Fitting a nanobody to a helical face of a Chara braunii barrel domain

A helical surface that mixes charged, polar and greasy side chains poses an awkward chemical problem. A binder must cover the nonpolar patches while replacing the water it strips from nearby charges and hydroxyls. The target here was a stress-response A/B barrel domain-containing protein from Chara braunii, and the binder was a 120-residue nanobody. Everything said about structure and binding came from computer prediction, with no measurement at the bench.

Target sequence: MLRHVALLEMKDGTPDSAVAGILTELESLKRTLPAEVKLVNYTFGQDAGLVPSGNAHVAVVADFEDEDGYRAYQSNAEHQAIIKNFIIPHLRKLTTSQFIIKA

Starting nanobody: EVQLVESGGGLVQAGGSLRLSCAASGFTVSDYGSYWYRQAPGKEREWVAAIKLTGSLKYADSVKGRFTISRDNSKNTVYLQMNSLKPEDTAVYYCNVFSVGLGGREDDYWGQGTQVTVSS

The two are predicted to dock like this:
């Protein structure tokens, strides 16, 4: 099983409504992704505020059956539209990692 | 205070059509992503159609070309036009809306469902 992690740091002055829009669109994506993405788990949220500073503002964790599922996710047009229209305009830094986990 | 009420279900012959309505009260439906789901006996609930927050329309492969989701903002109502109905479309159909508001509050509202039965 392949786990993808994305951490989004938003630009200073990003309104709360922009973060809410990202989360709304990620839920919409979770509900409508086609079977070829082979999605096993899809979890995301805004930072819980448990530390004073230094955390990313939004975290996304996506699990796929295999690398083909991950590639289908990366090329998915709805996913790309969310990145372009909701994320990039407010994004300061994106950090990602993909690693193999035992299923 | 917040309510979604589905209507328009019933018994129909294969090849027939139905239009489902989902009337919203207590909130403005266009502020939300709108969804239709269905659940057949002994099956898990499955997504059917969506109007995304952007206004974009999306359909499950099993209904694409036969079903149309729409919204009338003046009536605060979401519709599902179902054409060329098949026995496998028999299910309880649920209306759902979802949005994340300020402060991260999730609004996830569901109707009680309406039965659609397609006879062969």
């Amino acid at each position: 099983m392949l786990r993808h992690v994305a951490l989004l740091e938003m630009k200073d002055g990003t309104p709360d409504s922009a973060v809410a829009g990202i989360l709304t669109e990620l839920e919409s994506l979770k509900r409508t992704l086609p079977a070829e993405v082979k999605l096993v788990n899809y979890t995301f949220g805004q930072d819980a505020g448990l530390v004073p500073s230094g955390n990313a503002h939004v975290a996304v964790v996506a699990d796929f059956e295999d690398e083909d599922g991950y590639r289908a996710y990366q090329s998915n047009a709805e996913h790309q539209a969310i990145i372009k229209n909701f994320i990039i305009p407010h994004l300061r830094k994106l950090t990602t990692s993909q690693f193999i986990i035992k299923a | 205070e917040v309510q979604l009420v589905e209507s328009g279900g019933g018994l129909v012959q294969a090849g027939g059509s139905l239009r489902l309505s989902c009337a919203a009260s207590g909130f403005t439906v266009s502020d939300y992503g709108s969804y239709w789901y269905r659940q057949a006996p002994g099956k898990e609930r499955e997504w059917v159609a969506a109007i995304k927050l952007t206004g974009s329309l999306k359909y499950a492969d099993s209904v694409k070309g036969r079903f149309t989701i729409s919204r009338d903002n003046s009536k605060n109502t979401v519709y599902l036009q179902m054409n060329s109905l098949k026995p496998e479309d028999t299910a309880v159909y649920y209306c759902n809306v979802f949005s994340v508001g300020l402060g991260g509050r999730e609004d996830d509202y569901w109707g009680q469902g309406t039965q659609v039965t397609v006879s062969s």

Numbering ran sequentially along each chain, without an antibody scheme. The site centred on the target's helical stretch from Asp16 to Thr32, flanked by Glu78 and Phe86. The binder's CDR3 lay along Asp16 to Arg31, its CDR1 met Ser28 and Arg31, and its CDR2 reached across to Glu78 and Phe86. Each round made substitutions in the binder and compared the result with the working design, the best one so far.

Round 1 swapped in T54P+N96D+G104N, and the binder ended up far weaker by prediction. It could not be placed reliably on the target. Previously, Thr54 in CDR2 had rested on target Phe86, while in CDR3 Asn96 had hydrogen-bonded to Arg31 and Gly104 had grazed Gln46. Adding proline and removing glycine both restrict a backbone, which may have distorted the loops.

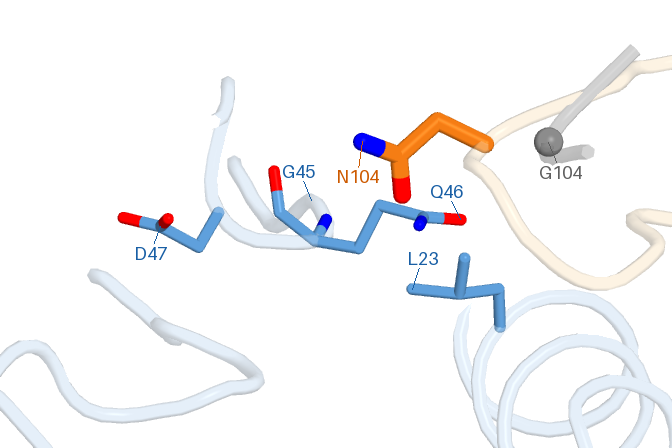
G104N, overlaid on the earlier design's pose, near target Leu23, Gly45, Gln46 and Asp47, with the old side chain gray, the new one orange and target residues blue. Throughout, dashed lines are the polar contacts of just the one model drawn; some don't hold up in repeat predictions, and the text doesn't count them.

Round 2 produced the mutant Y32F+F98L+G101T, whose predicted binding was greatly diminished, with no dependable placement. Binder Phe98 had covered target Thr24, Glu27 and Arg31, whereas Tyr32 had made no lasting contact and Gly101 had only brushed Ala20. Losing the broad aromatic face was a plausible cause, though it was not tested alone.

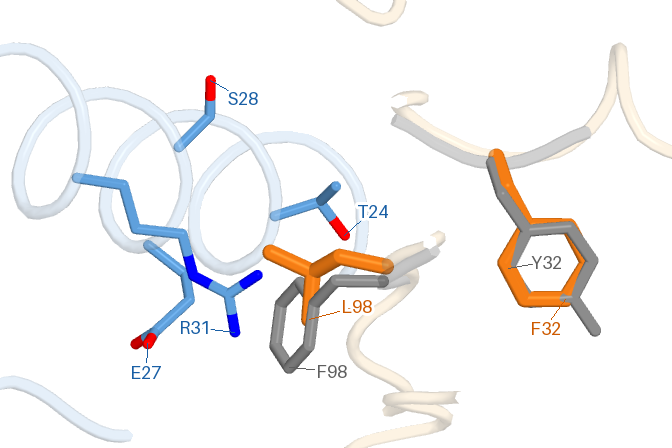
F98L and Y32F with target Thr24, Glu27, Ser28 and Arg31.

In round 3, the G33S substitution boosted predicted affinity and was carried forward. This CDR1 glycine had made no consistent contact, and serine only skimmed target Thr24, but binder Lys52 gained a salt bridge to Glu25. The benefit may have been indirect, with serine steadying the loop and its neighbours.

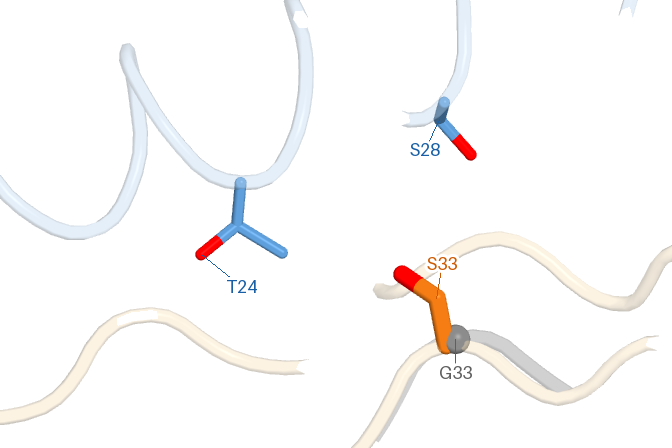
G33S with target Thr24 and Ser28.

In round 4, Y35F likely lost to the working design on predicted binding. Phenylalanine still lay against target Ser28 and Arg31 but lacked the hydroxyl that had hydrogen-bonded to Ser28. Binder Ser33 picked up a bond to Ser28, and Lys52 moved against that residue while losing its bridge to Glu25. The rearrangement apparently could not replace the tyrosine's bond.

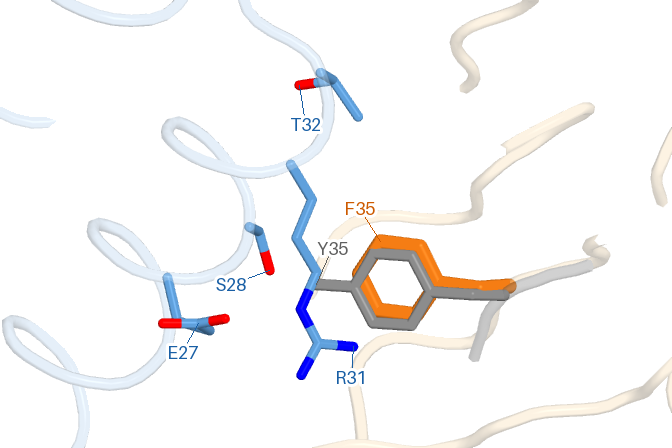
Y35F with target Glu27, Ser28, Arg31 and Thr32.

For round 5, the model said that S33N+S99E+D108W severely weakened the interface, leaving no trustworthy arrangement. Both binder serines had lightly touched target Thr24, and Asp108 in CDR3 had formed a salt bridge with Arg31. All three side chains grew and that ion pair became impossible, so crowding or altered charge could have been responsible.

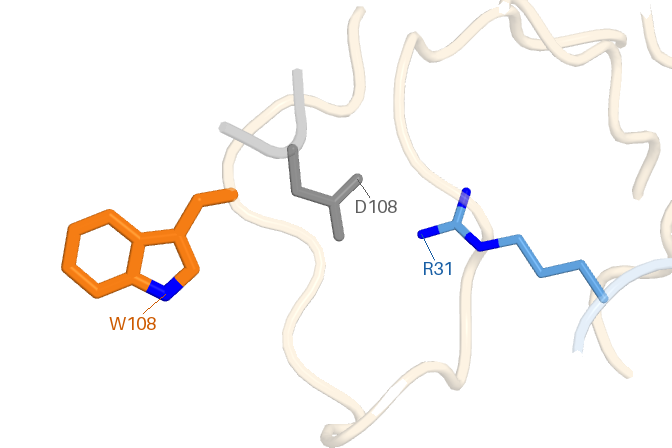
D108W, overlaid on the earlier design's pose, with target Arg31.

Round 6 tried V100L, which appeared to impair predicted binding drastically. Binder Val100 had nestled against target Ala20 and Leu23, with its backbone hydrogen-bonded to Thr24. With leucine, the complex could not be modelled with confidence. Since both residues are hydrophobic, the likely problem was shape: leucine reaches further and branches one carbon later.

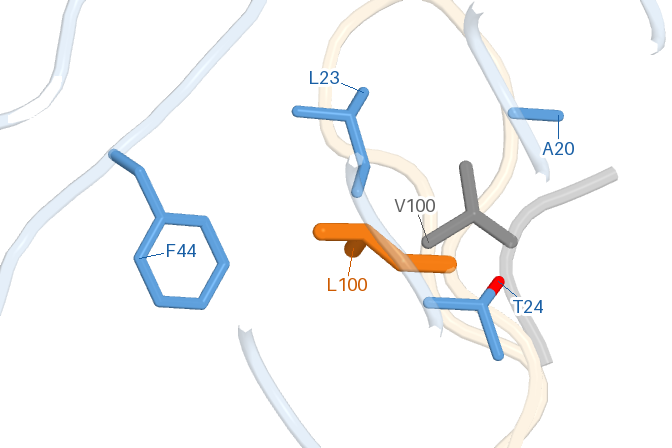
V100L with target Ala20, Leu23, Thr24 and Phe44.

With S33Y+A50Y+K58R swapped in for round 7, the binder was predicted to be much weaker and found no reliable position. Binder Ser33 and Ala50 had sat just within reach of target Thr24 and Thr32, respectively, and Lys58 had paired with Glu78. Arginine preserved the charge, so suspicion fell mainly on two large rings occupying spaces that had held small residues.

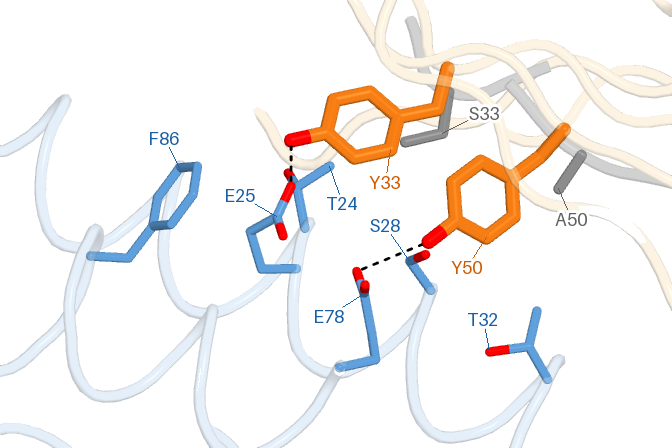
S33Y and A50Y with target Thr24, Glu25, Ser28, Thr32, Glu78 and Phe86.

The round 8 mutant, Y35N+K52I+G101A, had sharply diminished binding in the prediction, and its placement was uncertain. It removed the binder's Tyr35 ring from target Ser28 and Arg31, along with the Lys52 charge that had bridged Glu25 and Glu78. It also added a methyl near Ala20. Either of the first two losses might have sufficed.

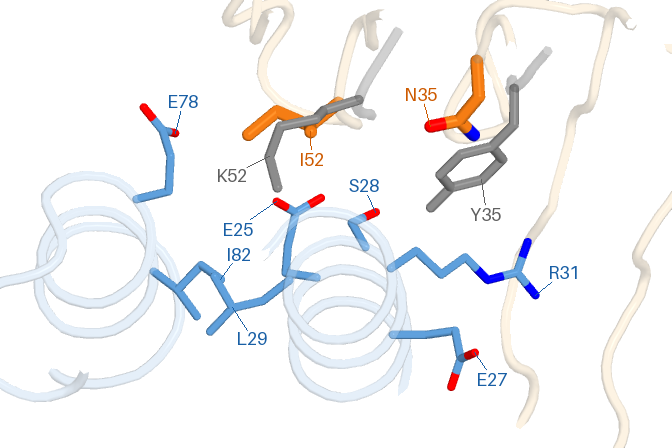
K52I and Y35N with target Glu25, Glu27, Ser28, Leu29, Arg31, Glu78 and Ile82.

In round 9, N96S+F98Y+V100T compromised predicted affinity. Binder Tyr98 kept the phenylalanine's contacts, but the shorter Ser96 lost the hydrogen bond to target Arg31. Thr100 retained Leu23 and the backbone bond to Thr24 while slipping off Ala20. The lost bond and a hydroxyl placed against nonpolar surface were both reasonable suspects.

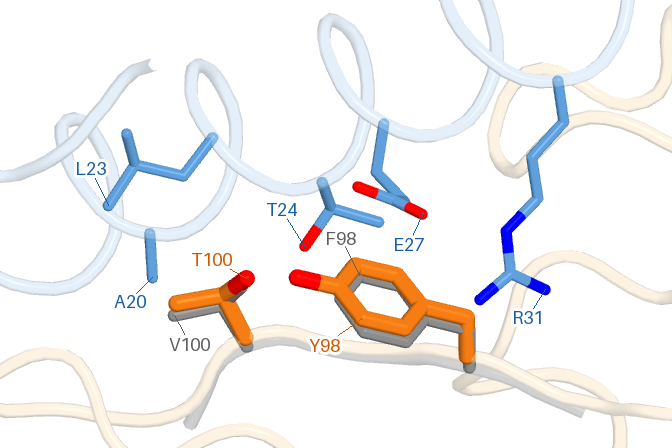
F98Y and V100T with target Ala20, Leu23, Thr24, Glu27 and Arg31.

Set against the working design in round 10, T54S likely won on modelled binding, and it was kept. Serine still touched target Phe86 and added a backbone hydrogen bond to Glu25. Binder Leu53 also settled against Glu25, while Lys52 traded its bridge to that residue for contact with Ser28. Removing a methyl may have let CDR2 sit closer to the helix.

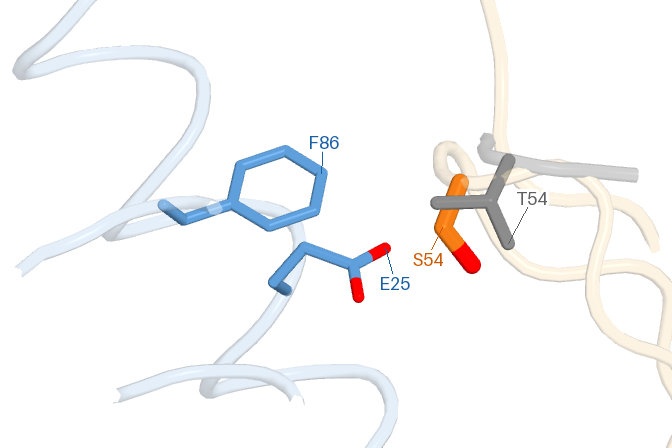
T54S with target Glu25 and Phe86.

In round 11, the model indicated that K52Q weakened the interface. Binder Lys52 had touched target Ser28 and formed a salt bridge with Glu78. Glutamine hydrogen-bonded to both, but the Ser54 backbone bond to Glu25 disappeared. It seemed to surrender an ion pair without covering any new surface in return.

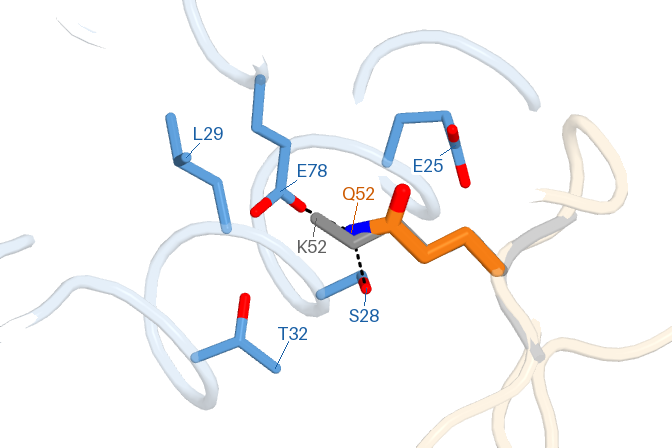
K52Q with target Glu25, Ser28, Leu29, Thr32 and Glu78.

Round 12 tried K52Q+N96E+V100N, which appeared to impair computed binding far more. Binder Gln52 again replaced the Glu78 salt bridge with hydrogen bonds. Glu96 formed a bridge to target Arg31, but Asp108 lost its own, so one ion pair merely replaced another. Asn100 left Ala20 and put a polar amide against Leu23, and Leu53 came away from Glu25. These costs probably accumulated.

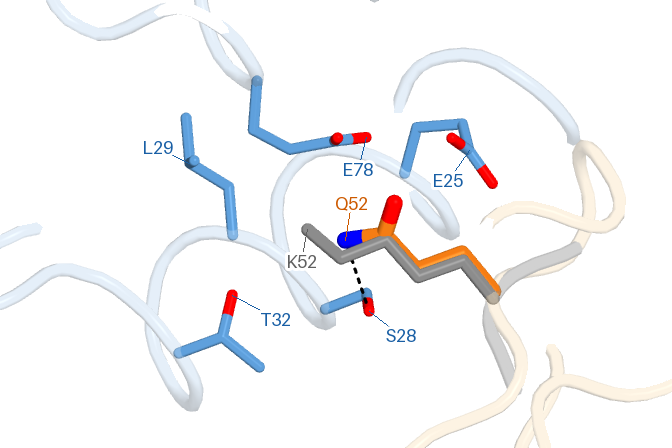
K52Q with target Glu25, Ser28, Leu29, Thr32 and Glu78.

Round 13 swapped in F98Y alone, and the binder was expected to bind about as well as the working design, which stayed unchanged. Either ring covered target Thr24, Glu27 and Arg31, and the hydroxyl found no new partner. This suggested that the round 9 loss arose at binder positions 96 or 100.

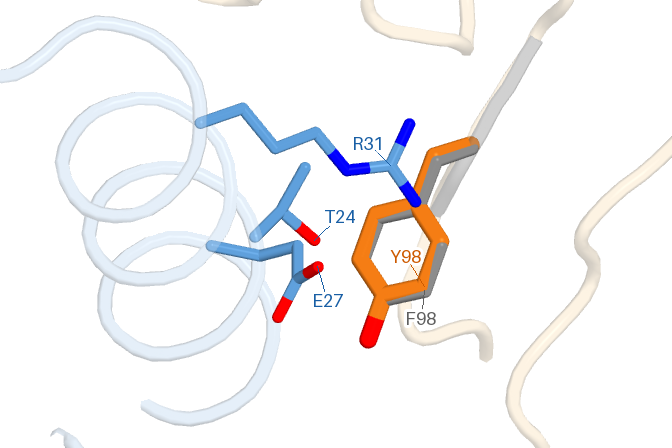
F98Y with target Thr24, Glu27 and Arg31.

Round 14 gave the mutant K58R+F98Y+G101R, with enhanced predicted binding, and it became the working design. Binder Arg58 kept the lysine's contacts with target Thr32 and Glu78, Tyr98 covered the same patch as before, and Arg101 only grazed Ala20. Elsewhere, Ser33 bonded to Ser28 and Lys52 regained its bridge to Glu25. Extra positive charge may have suited this acidic surface, but the substituted residues' own contacts did not explain the gain.

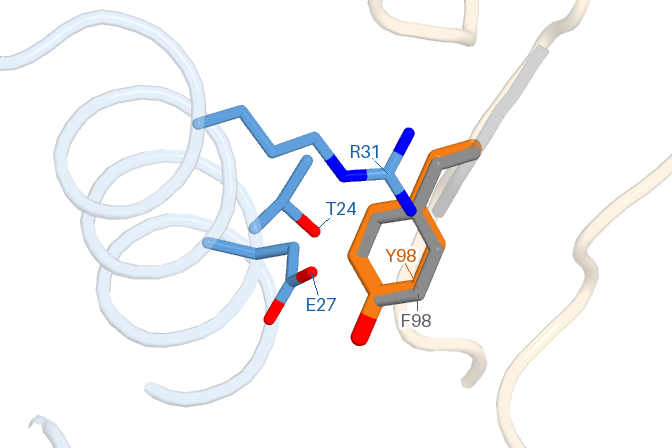
F98Y with target Thr24, Glu27 and Arg31.

In round 15, K52F+R58K+S99Y raised predicted affinity, and all three were carried forward. Binder Phe52 gave up salt bridges to target Glu25 and Glu78 but spread across Glu25, Ser28, Leu29, Thr32 and Glu78. The restored Lys58 kept the bridge to Glu78. Tyr99 lay on Ala20 and Thr24, where serine had only skimmed Thr24.

Nearby, binder Leu53 reached Phe86 and Leu102 shifted from Ser17 to Val19 and Ala20, while Val100 left Ala20 and Ser33 lost its bond to Ser28. Broader nonpolar coverage probably outweighed the lost polar contacts, though neither new ring could be credited separately.

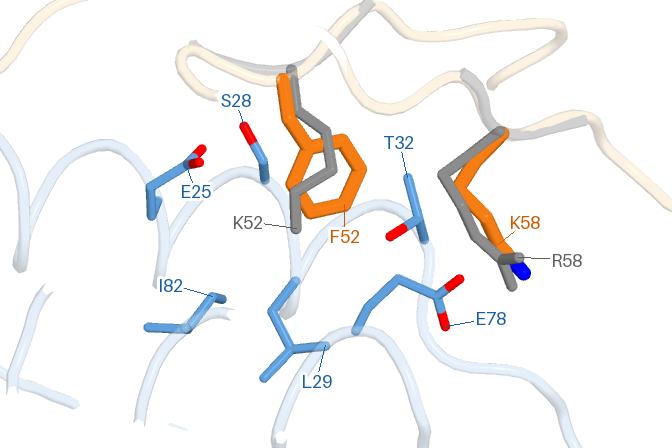
K52F and R58K with target Glu25, Ser28, Leu29, Thr32, Glu78 and Ile82.

In round 16, Y35H likely lost to the working design on predicted binding. Histidine stayed against target Ser28 and Arg31 but made no hydrogen bond to Ser28, and the framework residue Tyr37 lost its bond to Arg31. New links from binder Ser33 to Ser28 and Asp108 to Arg31 did not compensate. As in round 4, a ring without tyrosine's hydroxyl seemed insufficient.

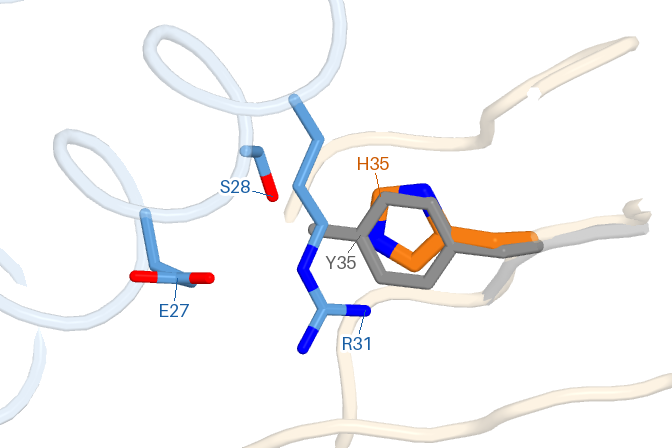
Y35H with target Glu27, Ser28 and Arg31.

For round 17, the model said that F52H+K58Y+V100N greatly weakened the interface, and it yielded no credible placement. Binder Phe52, beside target Leu29, and Val100, against Leu23, both became polar, while replacing Lys58 removed the charge paired with Glu78. Three well-matched contacts were disturbed together, so their shares could not be separated.

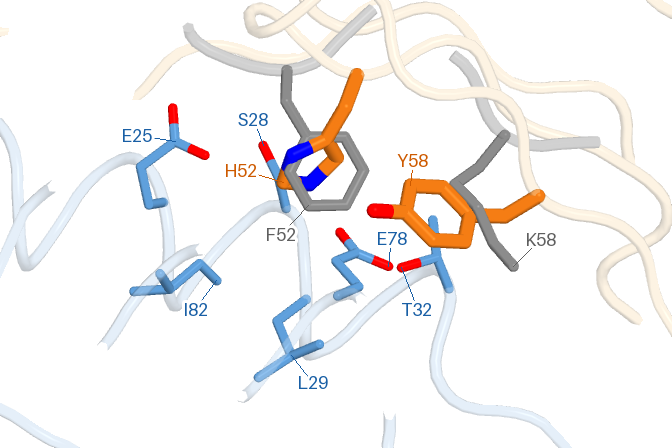
F52H and K58Y with target Glu25, Ser28, Leu29, Thr32, Glu78 and Ile82.

The best design overall was that of round 15, which carried G33S+K52F+T54S+F98Y+S99Y+G101R relative to the start. It was predicted to bind far better than the starting nanobody, with a confidently modelled interface.

Final nanobody: EVQLVESGGGLVQAGGSLRLSCAASGFTVSDYSSYWYRQAPGKEREWVAAIFLSGSLKYADSVKGRFTISRDNSKNTVYLQMNSLKPEDTAVYYCNVYYVRLGGREDDYWGQGTQVTVSS

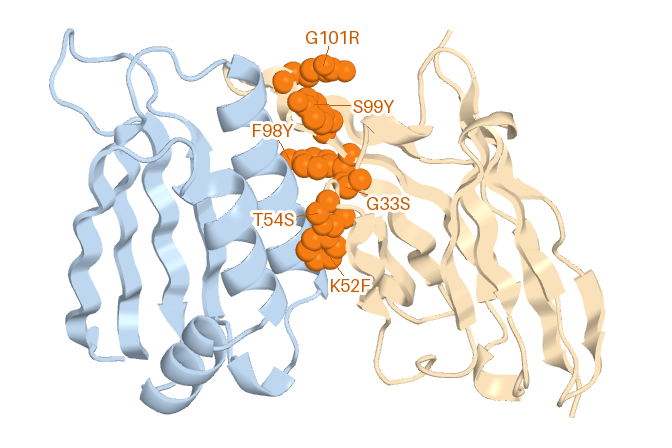
The whole final complex, with the target pale blue, the binder pale orange and side chains that differ from the start as orange spheres.

The predictions favored a binder that laid aromatic rings along the target's helix and kept a few well-placed polar anchors. At binder position 35 they preferred tyrosine, bonded to target Ser28. Position 98 accepted phenylalanine or tyrosine over Thr24, Glu27 and Arg31, with Tyr37 and Asn96 hydrogen-bonding to Arg31. Phe52 beside Leu29 and Tyr99 over Ala20 were favored in combination, with a positive residue at 58 facing Glu78. Serine suited positions 33 and 54, and compact, nonpolar valine suited position 100 against Leu23. Binder Trp47, Leu53 and Leu102 also supported the interface but were never varied.

The clearest things to avoid, by these predictions, were losing the hydroxyl at binder position 35, lengthening Val100 to leucine and placing glutamine at 52. Polar residues at 100, larger ones at 33 or 50 and replacements for Asn96 also fared poorly, although only in company with other substitutions.